# Nanobody contacts on a cyanobacterial anti-sigma factor antagonist

A helical leucine sits at the centre of this site, where the starting nanobody meets it with CDR1, CDR3 and the framework. It belongs to the target, an anti-sigma factor antagonist from Cyanobacteriota. All structures and binding effects here are computed predictions, not measurements.

Target sequence: MAIATLNSKLSIVRPTGQVNASNAVELDRQLKSAILSERYSTVLVDMQQVETLDSAGLGVLVSALRLAQQRNQRFSLCSVGDSVRMIFELTQLDQAMEIFESYDAFLATLAAQEDSPRRTMAYA

Starting nanobody: EVQLVESGGGLVQPGRSLTLSCAASGFPVRIKHQGWYRQAPGKQRELVAAIHRRGTREADSVKGRFTISRDNAKNSIYLQMNSLRPEDTALYYCAAIDGTPLQSYWGQGTQVTVSS

Computed backbone of the complex, before any changes:
Amino acid sequence: MAIATLNSKLSIVRPTGQVNASNAVELDRQLKSAILSERYSTVLVDMQQVETLDSAGLGVLVSALRLAQQRNQRFSLCSVGDSVRMIFELTQLDQAMEIFESYDAFLATLAAQEDSPRRTMAYA
Amino acid sequence: EVQLVESGGGLVQPGRSLTLSCAASGFPVRIKHQGWYRQAPGKQRELVAAIHRRGTREADSVKGRFTISRDNAKNSIYLQMNSLRPEDTALYYCAAIDGTPLQSYWGQGTQVTVSS
């Protein structure tokens, strides 16, 4: 892994396929482990390979967001597909979550070298 | 079968108004989250307005000009579009999510063209 463009305090989690009750437990474990380890100031969930999200998967993401907020960690998503984005927008969870169009858009915020402000959605 | 059917689109002059309607049928549970999206050629689909039990949200680009409403008896939502501008030209989609499981649904879209 080339780390020249990454903050050494960044953890990336890349779920795939259908995020539902059968695999949300593993996603929950991965996110909680990254948040609670105290090794990372930022956790990014790269949703590029996520096809669907049910209420169990949504609950895992919301739980991780709340835990990261309690610990003053940055929690962001990127590359959210249309159907998952609609779920966030119609439930208004996009206003609570920092969501980037792409991994590269997220990385640009790290390269700015300022305290990264939280954003509900990156505007083009 | 689940259906969202939009109507009310058309060609209108700038400054005029249109009302879009979306009738929903075939949903197994009461729909709690619905909205209007639009997509202009070459652009990403964007949320225009959303409605749920506790309130409404309109995109900044249409705030003050567009209003979403719901008629539960007709199982329909509406988009009142006032002071239309050429940049509002787009295909307008009705959208809904079913609460259990979270599934997204789209209508076929209705074209709105604002042209002098």

Numbering is sequential along each chain and follows no antibody scheme. The target offers a hydrophobic patch of Met86, Ile87 and Leu90, flanked by Asp54 and Ser55 toward the binder's CDR3 and by Glu89, Gln92, Asp94 and Gln95 toward CDR2. Each candidate is built on and compared with the incumbent, the best design so far.

## CDR1 and CDR3 around the hydrophobic patch

His33Trp/Leu102Asn changes a CDR1 histidine that touches target Leu90 and Thr91 and hydrogen-bonds to the Leu90 backbone, along with a CDR3 leucine resting on target Asp54, Ser55 and Ile87. Computed binding goes down sharply, and no reliable pose emerges. Tryptophan may be too bulky or asparagine too polar, but their effects cannot be separated.

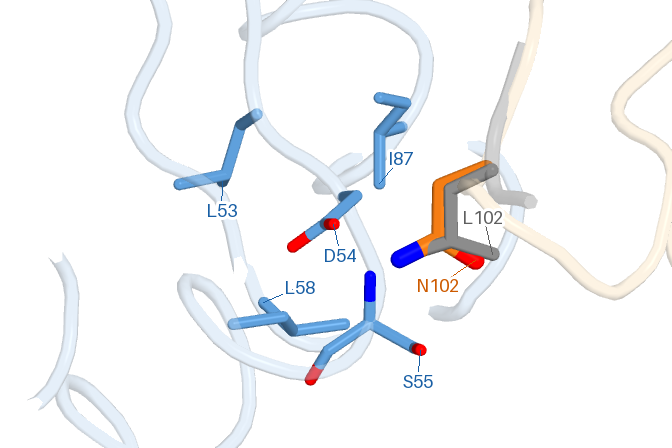
Leu102Asn is laid onto the earlier pose, with the old side chain gray, the new one orange, and target residues including Asp54, Ser55 and Ile87 blue. Dashes in these pictures mark polar contacts in a single prediction; the discussion ignores those that don't recur across predictions.

Gln34Leu/Gly99Thr replaces a CDR1 glutamine that grazes target Leu90 and a CDR3 glycine with no lasting target contact. The pair is predicted to be neutral and is not kept. Binder Leu34 stays at the margin of target Leu90, and Thr99 only brushes target Ser55, so probably neither buries enough surface to matter.

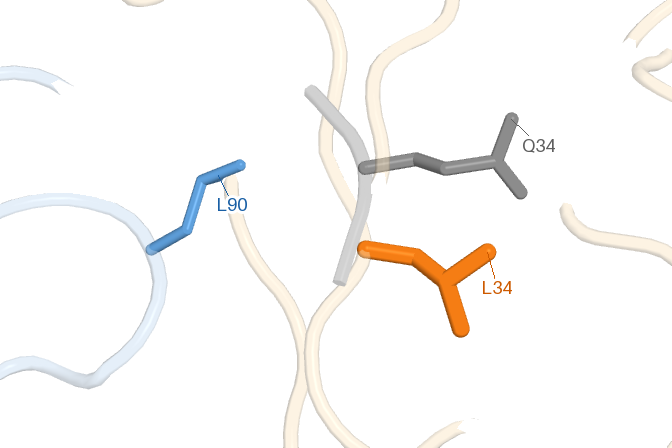
Gln34Leu is shown beside target Leu90.

## The polar rim and neighbouring CDR3 contacts

In CDR2, His52Asn shortens a side chain that hydrogen-bonds to target Gln92. Computed binding is essentially unchanged, and the incumbent stays. The asparagine only skims target Leu90, Thr91 and Gln92, while binder His33 and Arg57 lose their hydrogen bonds to the target backbone. These bonds may contribute little overall, since water can satisfy the same groups.

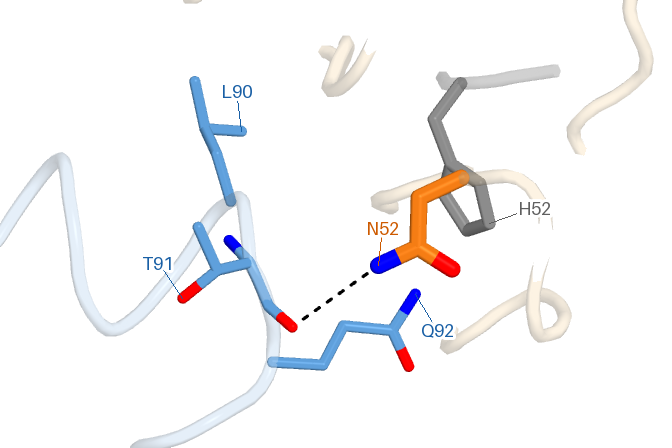
His52Asn appears with target Leu90, Thr91 and Gln92.

Arg57Ala/Ile97Val trims two side chains. The CDR2 arginine forms a salt bridge with target Asp94, lies against Gln95 and hydrogen-bonds to the Glu89 backbone, while the CDR3 isoleucine covers target Met86, Ile87 and Leu90. This candidate is predicted to bind more weakly and is dropped. It cannot be placed with confidence, and either the lost charge or the reduced hydrophobic surface could be responsible.

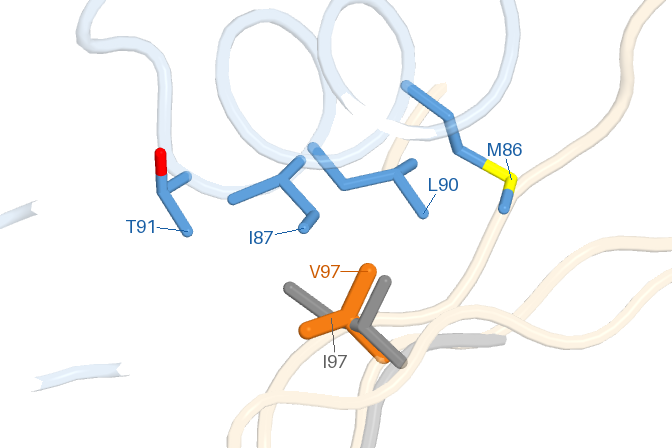
Ile97Val is shown among target Met86, Ile87, Leu90 and Thr91.

Arg57Lys/Pro101Thr alters the same arginine and a CDR3 proline in glancing contact with target Asp54. Computed binding goes up, making this the incumbent. Binder Lys57 keeps the contacts with target Asp94 and Gln95 but not the Glu89 bond, and the new threonine brushes target Leu53 and Asp54. Binder Ile97 loses its contact with target Ile87, while the backbone of binder Thr100 gains hydrogen bonds to target Ser55, including a backbone pairing. Removing proline may let the loop settle there, though neither mutation is tested alone.

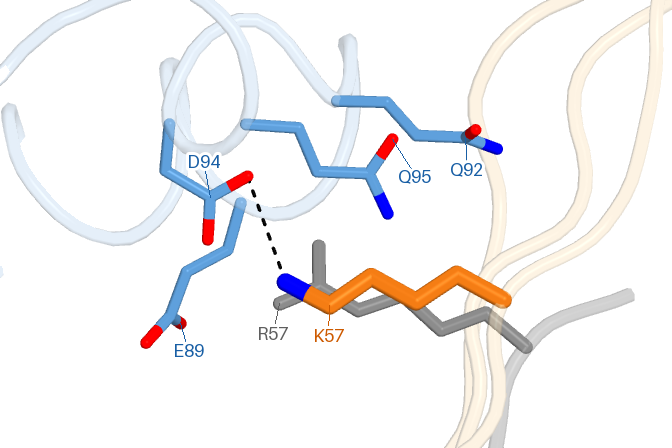
Arg57Lys appears with target Glu89, Gln92, Asp94 and Gln95.

## CDR3 and the centre of the site

Leu102Arg puts a charge in place of the CDR3 leucine, which now lies against target Leu58 as well as Asp54, Ser55 and Ile87. The mutation is predicted to be strongly deleterious and is discarded. No dependable pose is found. Although target Asp54 is nearby, the spot is probably too hydrophobic and confined for arginine.

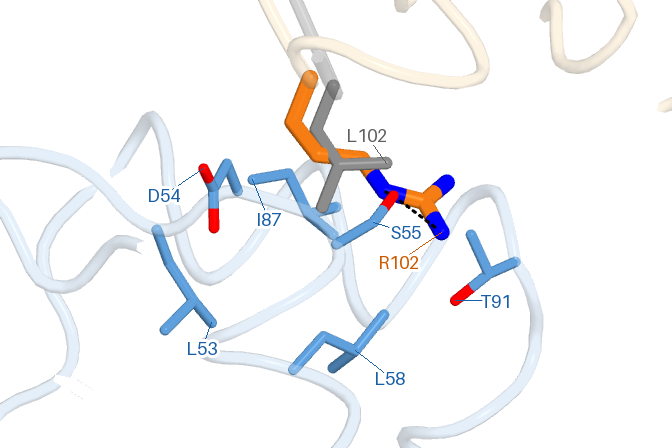
Leu102Arg is shown with target residues including Asp54, Ser55, Leu58 and Ile87.

Thr100Ile changes the CDR3 residue whose backbone bonds to target Ser55. Computed binding holds level, so threonine stays. The hydrogen bonds persist, and binder Ile97 regains contact with target Ile87. A position that works through its main chain can plausibly accept either side chain.

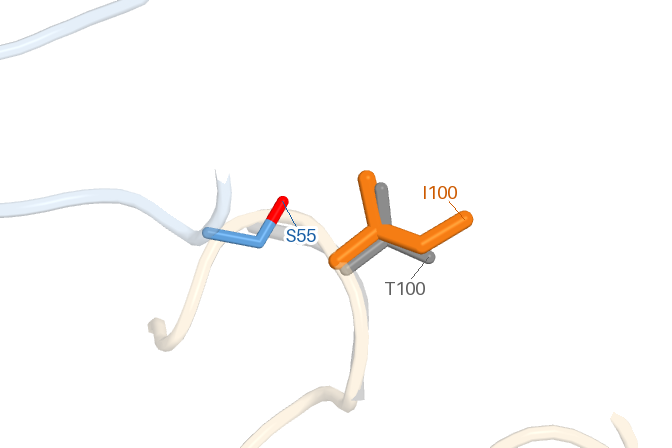
Thr100Ile appears next to target Ser55.

Gly35Arg adds a long, charged side chain in CDR1, where glycine only just reaches target Leu90. The candidate is predicted to bind far more weakly and is set aside. Its placement is uncertain, but arginine this near the hydrophobic centre could crowd the interface or bury an unpaired charge.

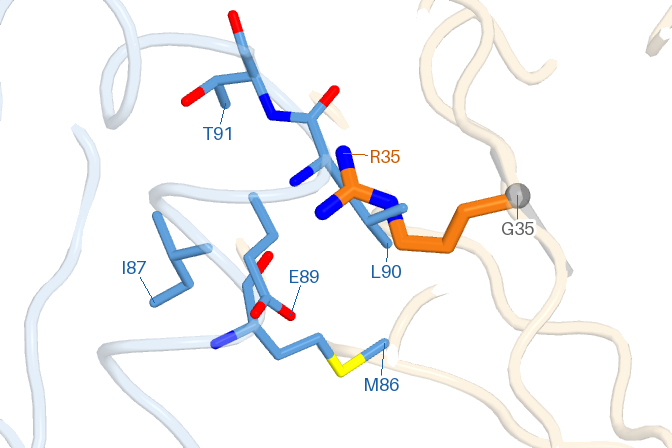
Gly35Arg is laid onto the earlier pose near target Met86, Ile87, Glu89, Leu90 and Thr91.

Ile97Leu moves the branch point of the CDR3 side chain resting on target Met86 and Leu90. It is predicted to be beneficial and joins the incumbent. Leucine keeps both contacts and also reaches target Ile87, while binder His33 loses its hydrogen bond to the target Leu90 backbone. Because the two side chains are isomers, a better-fitting shape is the likely reason.

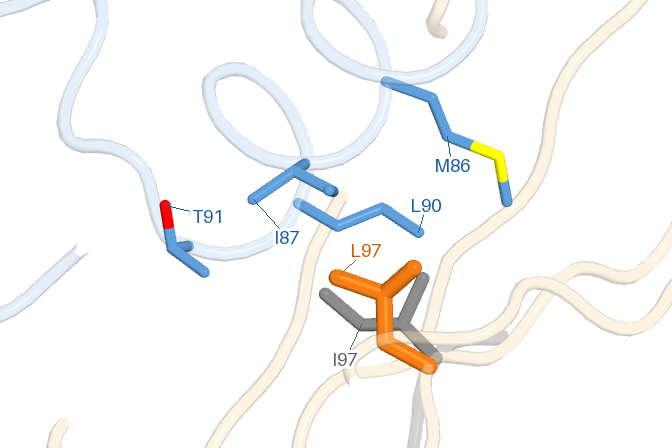
Ile97Leu is shown against target Met86, Ile87, Leu90 and Thr91.

## The edges near target Gln92 and Asp54

Pro28Thr/Ile51Tyr replaces a CDR1 proline with no persistent target contact and a CDR2 isoleucine that grazes target Gln92. This candidate is predicted to bind more tightly, and both mutations carry forward. Binder Thr28 still has no stable partner, Tyr51 remains marginal, and His52 stops resting against target Gln92. The contacts do not explain the gain, and neither mutation can be credited alone.

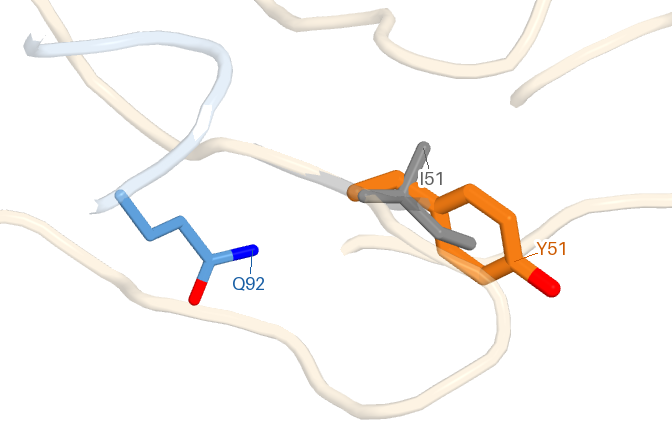
Ile51Tyr appears near target Gln92.

Gly55Tyr adds an aromatic ring at a CDR2 position that makes a backbone hydrogen bond to target Gln92. The change is predicted to be neutral, and glycine is retained. The bond survives with no added contact, suggesting that the ring has room but nothing useful to cover.

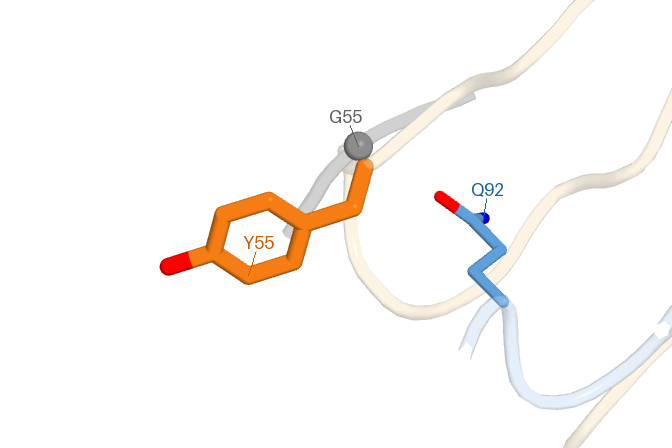
Gly55Tyr is shown with target Gln92.

Thr101His enlarges the CDR3 residue that lightly touches target Leu53 and Asp54. Computed binding goes down, leaving the incumbent in place. Histidine makes the same faint contacts, so these offer no explanation. Its ring may be less suited to the local shape of the loop.

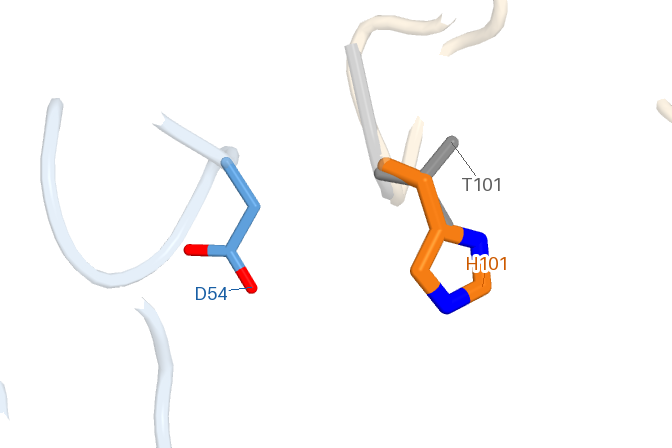
Thr101His appears beside target Asp54.

Gly55His/Thr101Val changes both the glycine bonded to target Gln92 and the threonine skimming target Leu53 and Asp54. Together they are predicted to be deleterious, and neither is kept. The contacts at both positions are unchanged. The earlier single mutations cast more suspicion on binder position 101, where valine lacks threonine's hydroxyl, but this pair does not isolate the cause.

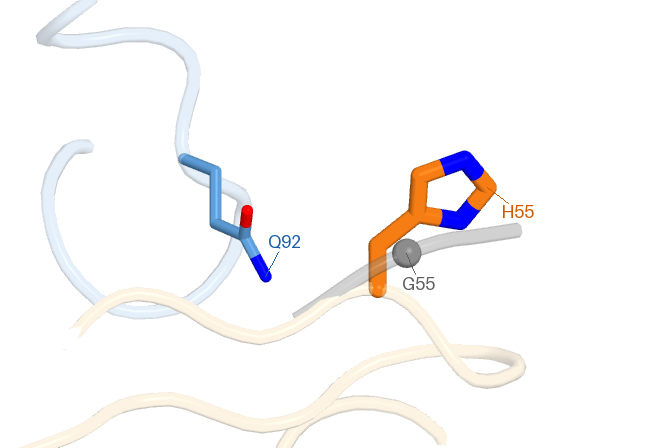
Gly55His is shown near target Gln92.

## The surface around target Leu58, Ile87 and Leu90

Leu97Val/Leu102Gly shrinks two CDR3 leucines, the first now resting on target Ile87 and Leu90, the second on target Asp54, Ser55, Leu58 and Ile87. Computed binding goes down steeply, and the incumbent stands. Valine covers target Met86, Ile87 and Leu90, and binder His33 recovers its bond to the target backbone, but glycine scarcely reaches target Leu53, Asp54 and Ile87. The space vacated by binder Leu102 is the likelier cause, although valine may contribute.

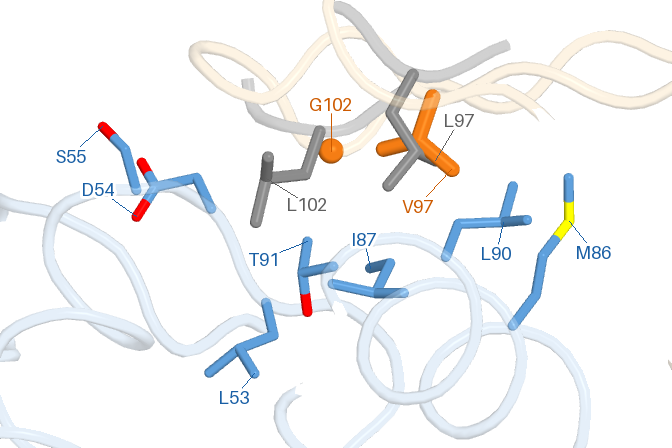
Leu97Val/Leu102Gly appears with target residues including Asp54, Ser55, Met86, Ile87 and Leu90.

Gly35Val/Leu102Pro alters the CDR1 glycine at the fringe of target Leu90 and the leucine spanning target Asp54, Ser55, Leu58 and Ile87. The result is predicted to bind much more weakly and is rejected. No trustworthy pose is available. Valine could crowd the centre, and proline could distort CDR3 while covering less of the target.

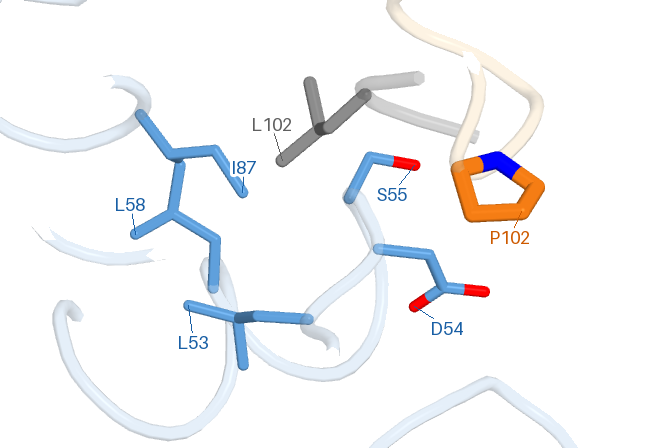
Leu102Pro is laid onto the earlier pose beside target Leu53, Asp54, Ser55, Leu58 and Ile87.

Leu102Ile swaps that same leucine, with its contacts to target Asp54, Ser55, Leu58 and Ile87, for its isomer. The mutation is predicted to be strongly deleterious, so leucine remains. Isoleucine misses target Leu58 while keeping the other contacts, and binder Thr100 loses its backbone pairing with target Ser55. Branching closer to the main chain probably shortens the reach and shifts the loop.

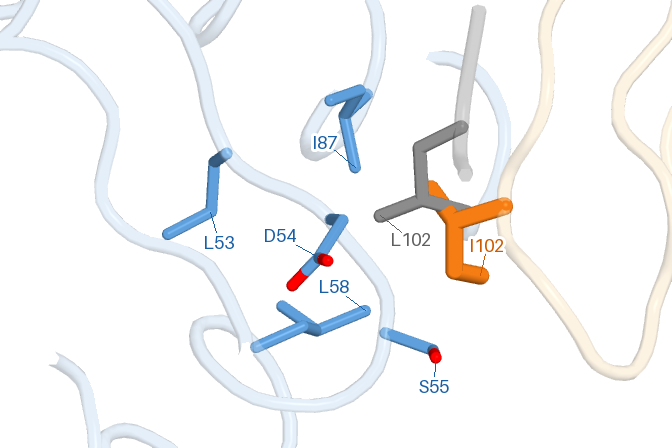
Leu102Ile is shown with target Leu53, Asp54, Ser55, Leu58 and Ile87.

## The whole interface

The best design carries Pro28Thr/Ile51Tyr/Arg57Lys/Ile97Leu/Pro101Thr. It is predicted to bind far more tightly than the starting nanobody, with moderate confidence in the modelled interface.

Final nanobody: EVQLVESGGGLVQPGRSLTLSCAASGFTVRIKHQGWYRQAPGKQRELVAAYHRRGTKEADSVKGRFTISRDNAKNSIYLQMNSLRPEDTALYYCAALDGTTLQSYWGQGTQVTVSS

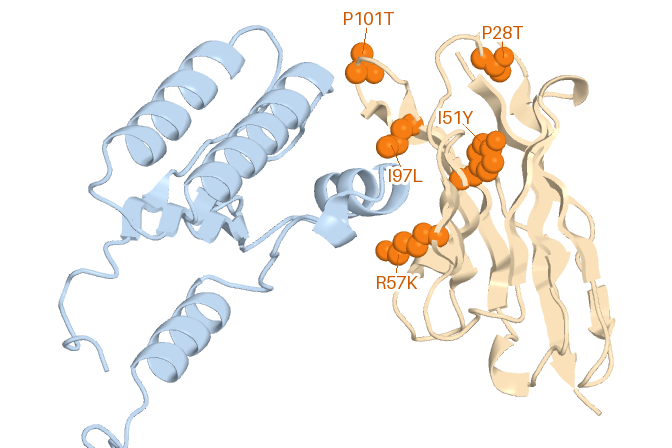
The final complex shows the target in pale blue and the binder in pale orange, with side chains that differ from the start as orange spheres.

The predictions favor closely fitted hydrophobic side chains in CDR3: binder Leu97 over target Ile87 and Leu90, and binder Leu102 reaching target Leu58 and Ile87. Leucine outperforms isoleucine at both positions. Binder His33, Tyr37, Leu47, Ala50, Ser104 and Trp106 complete the cover from target Met86 to Gln92, with the tyrosine hydrogen-bonding to target Glu89, although none is varied alone.

At the edges, the favored design has a positive side chain, binder Lys57, opposite target Asp94, and a small polar threonine at binder position 101. Binder positions 55 and 100 bond through their backbones to target Gln92 and Ser55, and tolerate tyrosine and isoleucine, respectively. Binder Thr28 and Tyr51 are favored as a pair, for no evident structural reason.

The predictions argue against replacing binder Leu102, adding bulk at Gly35, putting histidine at position 101, or trimming positions 57 and 97 together.